Researcher: The target is a carbohydrate-binding module family 20 domain-containing protein from Streptomyces.

Target sequence: MADADATDVTFSESATTDWGTNVCVVGSLPSLGSWNAADAIPLSSAAYPVWRKLVIVPRSTSFTYKYVERDASGNVTWESGTNRSYTTGGSSGYTTSDTWK

Starting nanobody, numbered sequentially along the chain: QVQLQESGGGLVQAGGSLRLSCAASGRTFSLYAMGWFRQAPGKEREFVAAVSSSGGYTYYADSVKGRFTISRDNAKNTVFLQMNSLKPEDTAVYYCAGVEGHGGGVYEEFYDYWGKGTQVTVSS

Predicted structure:
């Protein structure tokens, strides 16, 4: 049974990486790891260089997020700049259109 | 949508060799990066080796470097793990894993497709 208070956001991030370095998303919501990089959500590179992942988030909710890269040695690199913001409404799904900064 | 089947496990004496195979069926294998992971009884699953979709890049866990070699044959839709100089510590269930695209590497959470595993037992 679908959760009436939830929707999905497809995070879409354009990023080029060395092979073995993966892109993740982390953010303010529990479903985005509550800003703990160790709990960041892995993105799929099936459409490389676009990295995508659908994450279930609350409807009508504002949150912040950022992308990180994790290399084969365990090093985490945060994208530059201020945190990104997104707001969900009543719709059944949302998609970001982001580029590594 | 991709099915992976490991083979080649078994019992071997310490110092011996085994070659594991992982056959892929379904979608185009040449688009997939592949990895081997292993899980010993009572331990967490750990990374062993990975190879990029083209075969041009490989990673190995420090514990197997110099002893294990990952390779792939895209014409046969197969990835291999050649295991030499086996130690009792190498005893585990070995899992093949795959992911389409550029990701994967050493982190199991980036792999989408997994085999059922094959047992390797190294006696002392």
């Amino acid at each position: 049974m679908a959760d009436a208070d939830a929707t999905d956001v497809t995070f879409s991030e354009s990023a080029t990486t060395d092979w073995g370095t993966n892109v993740c998303v982390v953010g303010s919501l529990p479903s985005l790891g509550s800003w703990n990089a160790a709990d960041a959500i892995p993105l799929s590179s099936a459409a490389y260089p676009v990295w995508r992942k659908l994450v279930i988030v609350p409807r009508s909710t504002s949150f912040t997020y950022k992308y990180v890269e994790r290399d084969a040695s365990g090093n985490v690199t945060w994208e530059s700049g201020t945190n990104r913001s997104y707001t969900t409404g009543g719709s059944s799904g949302y998609t970001t259109s982001d580029t590594w900064k | 949508q991709v099915q992976l089947q490991e083979s080649g496990g078994g019992l071997v004496q310490a110092g011996g060799s085994l070659r594991l195979s992982c056959a892929a069926s379904g979608r185009t294998f040449s688009l997939y990066a592949m990895g081997w992971f292993r899980q010993a009884p009572g331990k967490e699953r750990e990374f062993v080796a990975a190879v990029s979709s083209s075969g041009g890049y490989t990673y190995y866990a420090d514990s197997v470097k110099g002893r294990f070699t990952i390779s792939r044959d895209n014409a046969k839709n197969t990835v291999f793990l050649q295991m030499n100089s086996l130690k009792p510590e190498d005893t585990a269930v070995y899992y093949c894993a795959g992911v389409e695209g550029h990701g994967g590497g050493v982190y199991e959470e980036f792999y989408d497709y997994w085999g059922k595993g094959t047992q390797v037992t190294v006696s002392s």

Modeller: All structures and binding effects here are computed, and would need experiments to confirm them.

Researcher: The first design makes Tyr57Phe in the binder's CDR2, where the tyrosine rests against target Trp19. What happens?

Modeller: Predicted binding is essentially unchanged, so the starting nanobody remains the running best. Phenylalanine still meets Trp19, suggesting that the tyrosine's hydroxyl adds little.

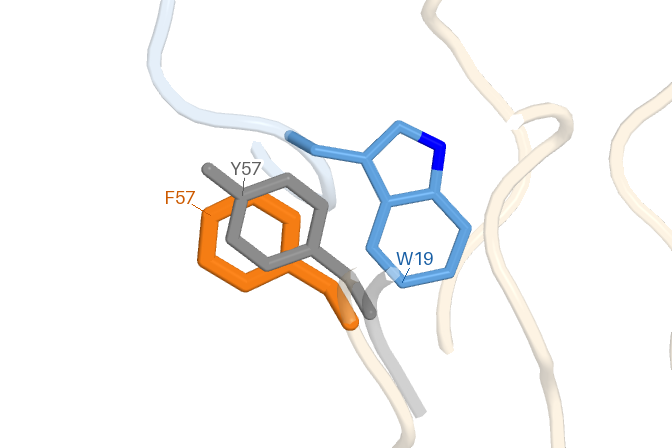
Tyr57Phe beside target Trp19, with the old side chain gray, the new one orange and the target blue. The close-ups each come from a single predicted structure, whose polar contacts are dashed; the description keeps to bonds found in a majority of the models.

Researcher: What about Ser53Gly, at a CDR2 serine with no consistent target contact?

Modeller: It is computed to be neutral and is not kept. The variant cannot be placed reliably on the target, so its contacts are uncertain.

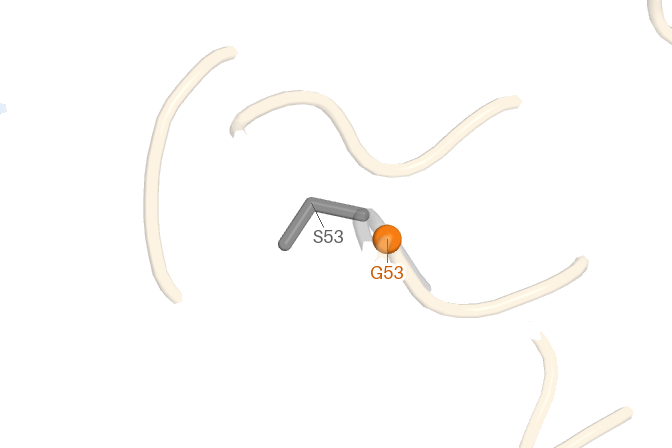
Ser53Gly, with no target residue near enough to show.

Researcher: And Tyr57Ser, which removes the ring lying against target Trp19?

Modeller: That is predicted to strengthen binding and becomes the running best. Serine also contacts Trp19. Since phenylalanine made no difference, a small side chain may fit beside the bulky tryptophan more comfortably than either ring.

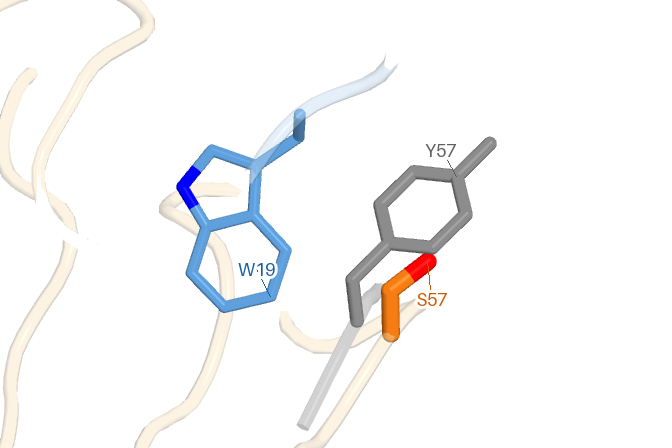
Tyr57Ser beside target Trp19.

Researcher: Next are Tyr107Gln and Glu109Asp in CDR3. Tyr107 lies against target Arg70 and Asp71 and hydrogen-bonds to the backbone of Asp71 and Gly74. Glu109 touches target Pro42 and forms a salt bridge with Arg70.

Modeller: The modelled interface improves, and both changes carry forward. Gln107 stays against Arg70 and hydrogen-bonds to the backbone of Arg70 and Asp71. Asp109 only grazes Pro42, without the salt bridge, while binder Phe110 gains contact with target Val23. A flexible amide may suit that stretch of backbone, but neither change can be credited separately.

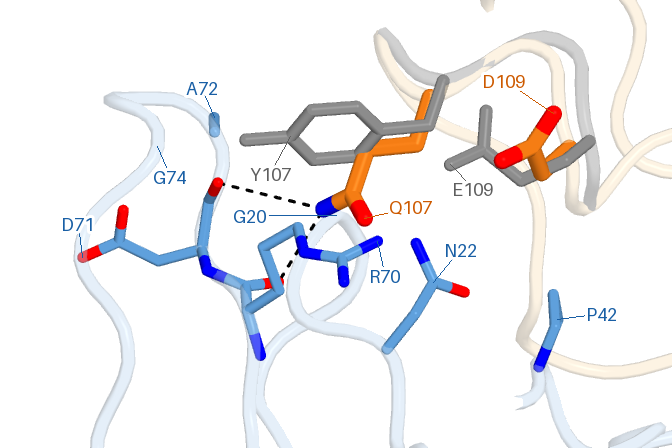
Tyr107Gln and Glu109Asp among target residues including Pro42, Arg70, Asp71 and Gly74.

Researcher: How does Thr58Val fare? This CDR2 threonine just brushes target Trp19.

Modeller: There is no clear predicted difference, and the running best stands. The similarly shaped valine is equally peripheral, so the hydroxyl seems unimportant.

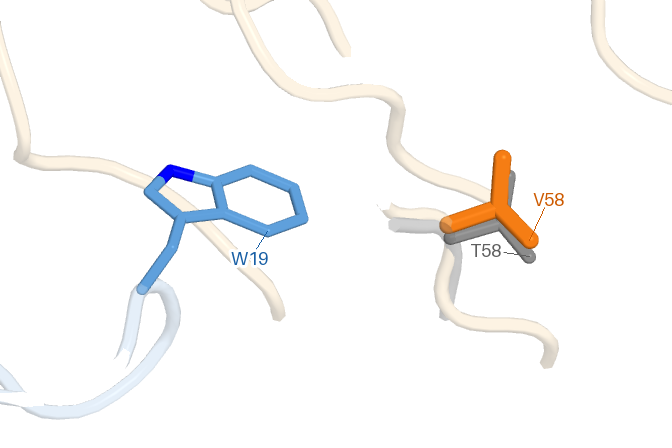
Thr58Val near target Trp19.

Researcher: What does Asp109Ile do, replacing the acid that grazes target Pro42?

Modeller: It gives a predicted loss, so Asp109 stays. Isoleucine sits more firmly against Pro42, and binder His102 and Val106 gain contacts. However, binder Gln107 loses its hydrogen bonds to the backbone of target Arg70 and Asp71, and binder Tyr59 leaves target Gly20. Added hydrophobic contact apparently cannot repay disturbing the polar arrangement around Arg70.

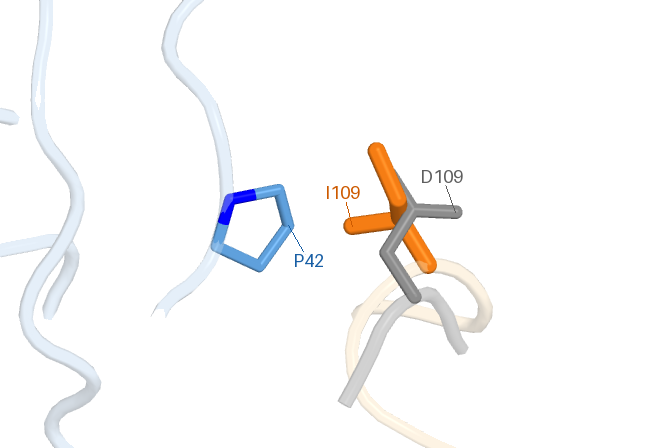
Asp109Ile beside target Pro42.

Researcher: Back in CDR2, Ser52 sits against target Trp19. What about Ser52Asn?

Modeller: This is computed to be favorable, and Asn52 joins the running best. Its partner is still Trp19. The longer amide may fit the indole ring better, though the contacts show no clear cause.

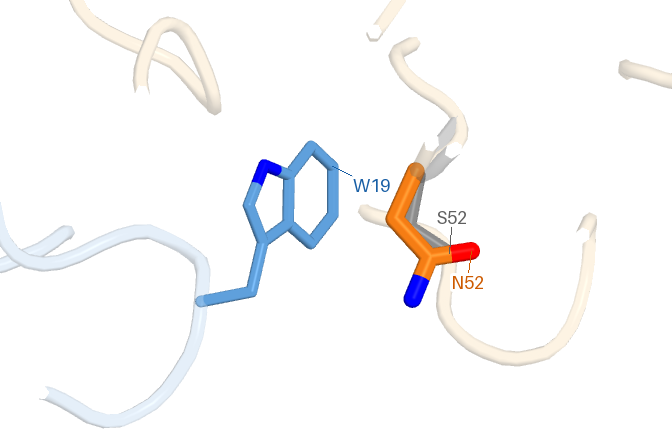
Ser52Asn beside target Trp19.

Researcher: Now Gly105Ala, Asp109Arg and Phe110Leu together. Gly105 skims target Trp19 and Gly20, Asp109 skims Pro42, and Phe110 covers target Asn22, Val23, Cys24 and Pro42.

Modeller: The predicted loss is large, and the design is dropped. No dependable bound arrangement emerges. Alanine could restrict the loop, arginine could repel target Arg70, and leucine offers less surface than phenylalanine, but their effects cannot be separated.

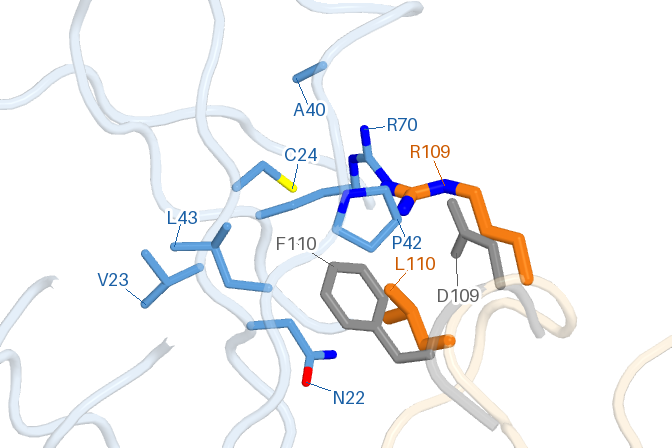
Phe110Leu and Asp109Arg laid onto the earlier design's pose, near target Asn22, Val23, Cys24, Pro42 and Arg70.

Researcher: What about Tyr59Asn with Gly101Arg? Tyr59 contacts target Trp19, Gly20 and Ala72 and hydrogen-bonds to the Trp19 backbone. Gly101, in CDR3, lightly touches target Ser45 and Ala46.

Modeller: The modelled interface deteriorates, so neither is kept. Arg101 reaches Ala46 and target Tyr48 and hydrogen-bonds to the Ala46 backbone. Asn59 loses the tyrosine's hydrogen bond and most of its contact, and binder His102 bonds differently to Trp19. Losing the tyrosine's reach may outweigh the new contacts, though arginine could itself be costly.

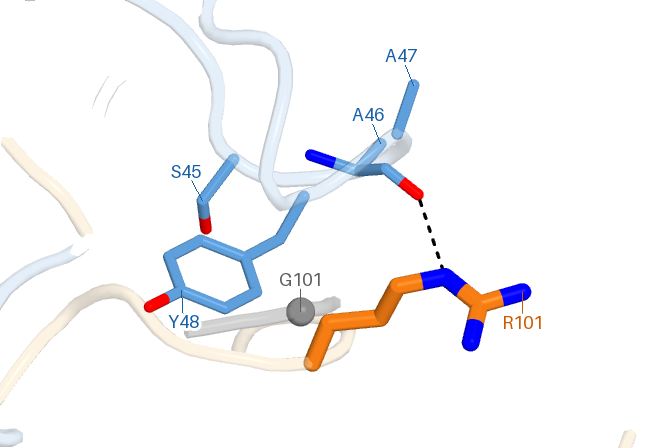
Gly101Arg beside target Ser45, Ala46, Ala47 and Tyr48.

Researcher: Another design pairs Gly105Ile with Phe110Gln. The glycine borders target Trp19 and Gly20, and the phenylalanine covers the patch around target Val23 and Pro42.

Modeller: It is predicted to weaken binding greatly, leaving the running best in place. The binder's position becomes uncertain. Glutamine may be too polar for that patch, or branched isoleucine may distort the glycine-rich loop.

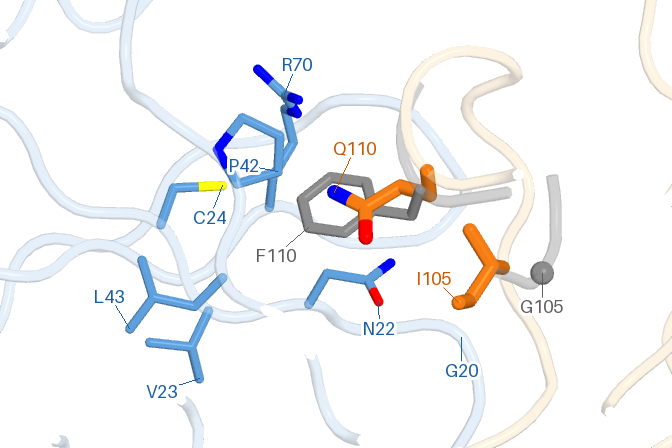
Phe110Gln and Gly105Ile near target Gly20, Asn22, Val23, Cys24 and Pro42.

Researcher: And Gly101Leu alone, at the glycine skimming target Ser45 and Ala46?

Modeller: That is computed to be strongly unfavorable, so glycine stays. There is no reliable complex to inspect. The loop may need glycine's backbone freedom, but size alone is an incomplete explanation, since the design containing Arg101 still docks.

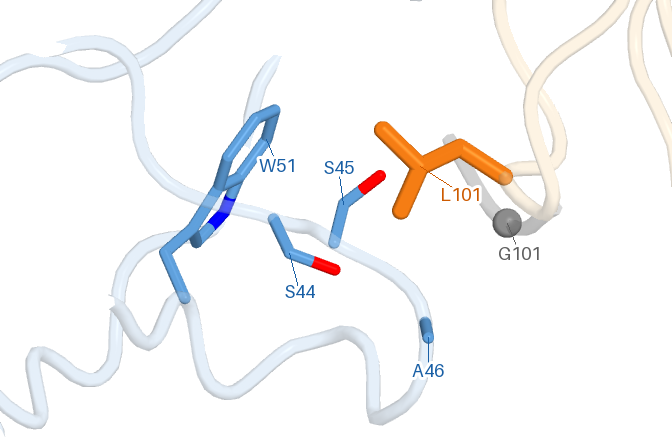
Gly101Leu laid onto the earlier design's pose, near target Ser44, Ser45, Ala46 and Trp51.

Researcher: Thr58Val returns, now with Asn52 present. Thr58 still only brushes target Trp19. What results?

Modeller: Predicted binding again holds level, and the change is not adopted. Valine makes the same marginal contact.

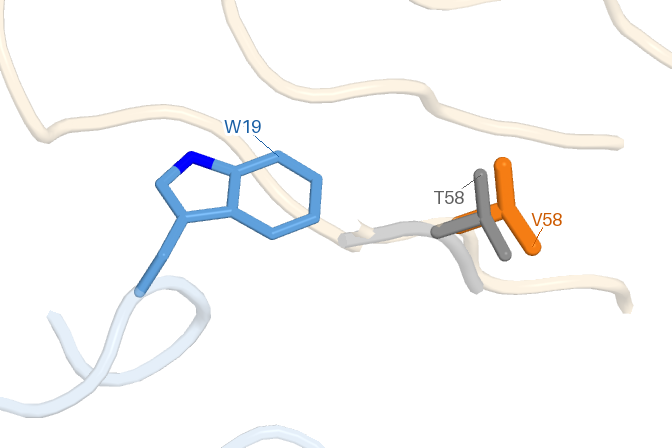
Thr58Val beside target Trp19.

Researcher: What if Leu31Asn in CDR1 accompanies Ser53Gly and Thr58Val? Leu31 and Ser53 have no lasting target contact, and Thr58 is at the edge of target Trp19.

Modeller: Together they bring a predicted gain, and all three enter the running best. Asn31 and Gly53 make no consistent contact and Val58 remains marginal, so the contacts do not explain it. Two of these changes were neutral in earlier designs, but Leu31Asn is not isolated, and the combination may matter.

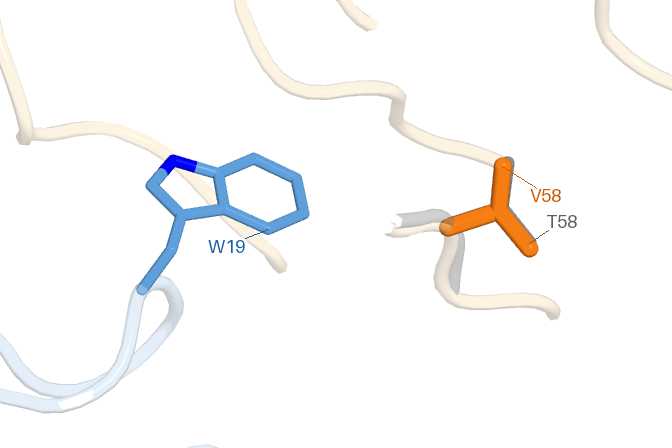
Thr58Val, one of this design's changes, near target Trp19.

Researcher: Next come Ala50Trp, Ser57Ile and His102Gln. Ala50 and Ser57 touch target Trp19. His102 nestles against target Trp19, Tyr48 and Trp51, with hydrogen bonds to Thr17, Trp19 and, through its own backbone, Ser45.

Modeller: The modelled interface deteriorates sharply, and none is retained. With no trustworthy placement, the cause is open. Larger residues may crowd Trp19, and glutamine may fail to reproduce histidine's combination of a flat ring and directed hydrogen bonds.

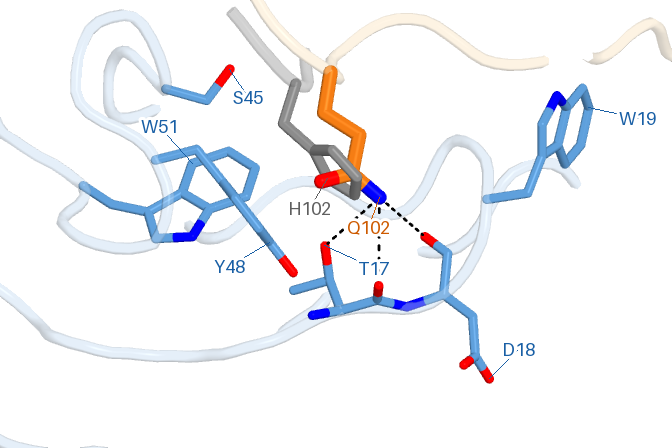
His102Gln among target Thr17, Asp18, Trp19, Ser45, Tyr48 and Trp51.

Researcher: How about Ala33Tyr in CDR1 with Asn52Lys? Both existing residues lie against target Trp19.

Modeller: A large predicted loss follows, and the running best is unchanged. No convincing binding mode appears. Both replacements are longer, so either might take up room the tryptophan needs.

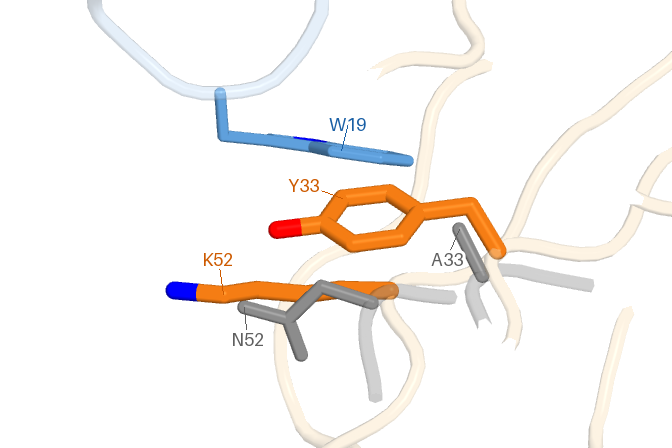
Ala33Tyr and Asn52Lys around target Trp19.

Researcher: And Gly103Tyr with Gly105Lys? The Gly103 backbone hydrogen-bonds to target Trp19 and Ser45, while Gly105 grazes Trp19 and Gly20.

Modeller: This pair is predicted to weaken binding severely and is discarded. Its bound geometry is unresolved. Large side chains plausibly keep this loop from bending and bringing its backbone close to the target.

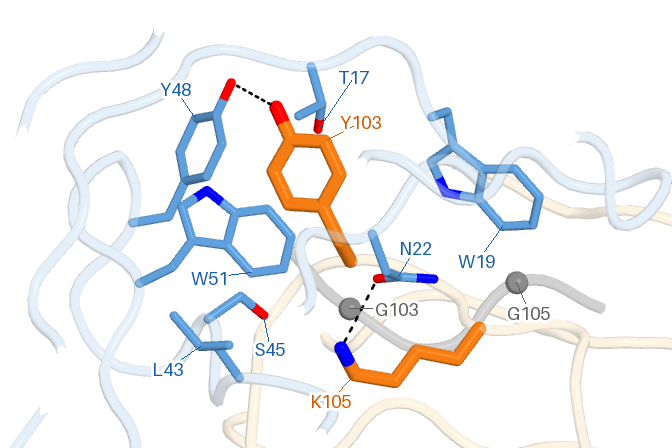
Gly103Tyr and Gly105Lys near target residues including Trp19, Asn22, Ser45 and Tyr48.

Researcher: What does Ala33Val do alone, at the alanine touching target Trp19?

Modeller: It is computed to be highly unfavorable, so alanine stays. Valine still contacts Trp19, so a missing partner is not the explanation. The space may be too tight for even a small branched side chain.

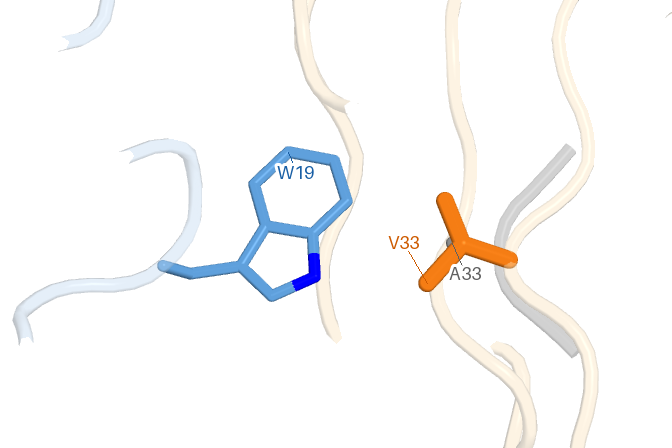
Ala33Val beside target Trp19.

Researcher: Which design is best overall?

Modeller: The one carrying Leu31Asn, Ser52Asn, Ser53Gly, Tyr57Ser, Thr58Val, Tyr107Gln and Glu109Asp. It shows a large predicted gain over the start, with moderate confidence in the modelled interface.

Its sequence: QVQLQESGGGLVQAGGSLRLSCAASGRTFSNYAMGWFRQAPGKEREFVAAVNGSGGSVYYADSVKGRFTISRDNAKNTVFLQMNSLKPEDTAVYYCAGVEGHGGGVQEDFYDYWGKGTQVTVSS

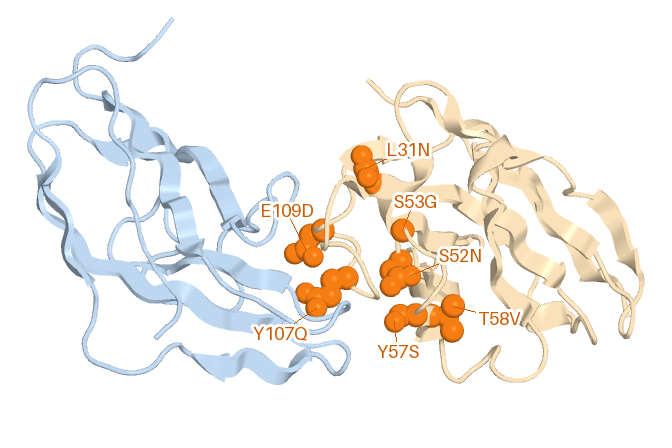
The final complex, with the target pale blue, the binder pale orange and side chains that differ from the start as orange spheres.

Researcher: What does this target want from a binder?

Modeller: The predictions favor a snug, uncrowded seat for target Trp19. The binder builds it from small Ala33, Ala50 and Ser57, the modest amide of Asn52, and Tyr59, which supplies both a ring and a hydrogen bond.

In CDR3, they favor His102 against target Trp19, Tyr48 and Trp51, flanked by glycines, with the Gly103 and Gly104 backbones bonding to target Ser45 and Asn22 respectively. Aromatic Phe110 covers the target patch around Val23 and Pro42. Near target Arg70, the preference is for polar Gln107 and acidic Asp109, which forms a salt bridge with that arginine in the final model.

The predictions argue most directly against enlarging binder Ala33, putting leucine at 101 or putting isoleucine at 109. They also discourage adding bulk elsewhere around Trp19, filling in Gly103 or Gly105, and replacing the rings at 59, 102 and 110, although that evidence comes only from combined changes.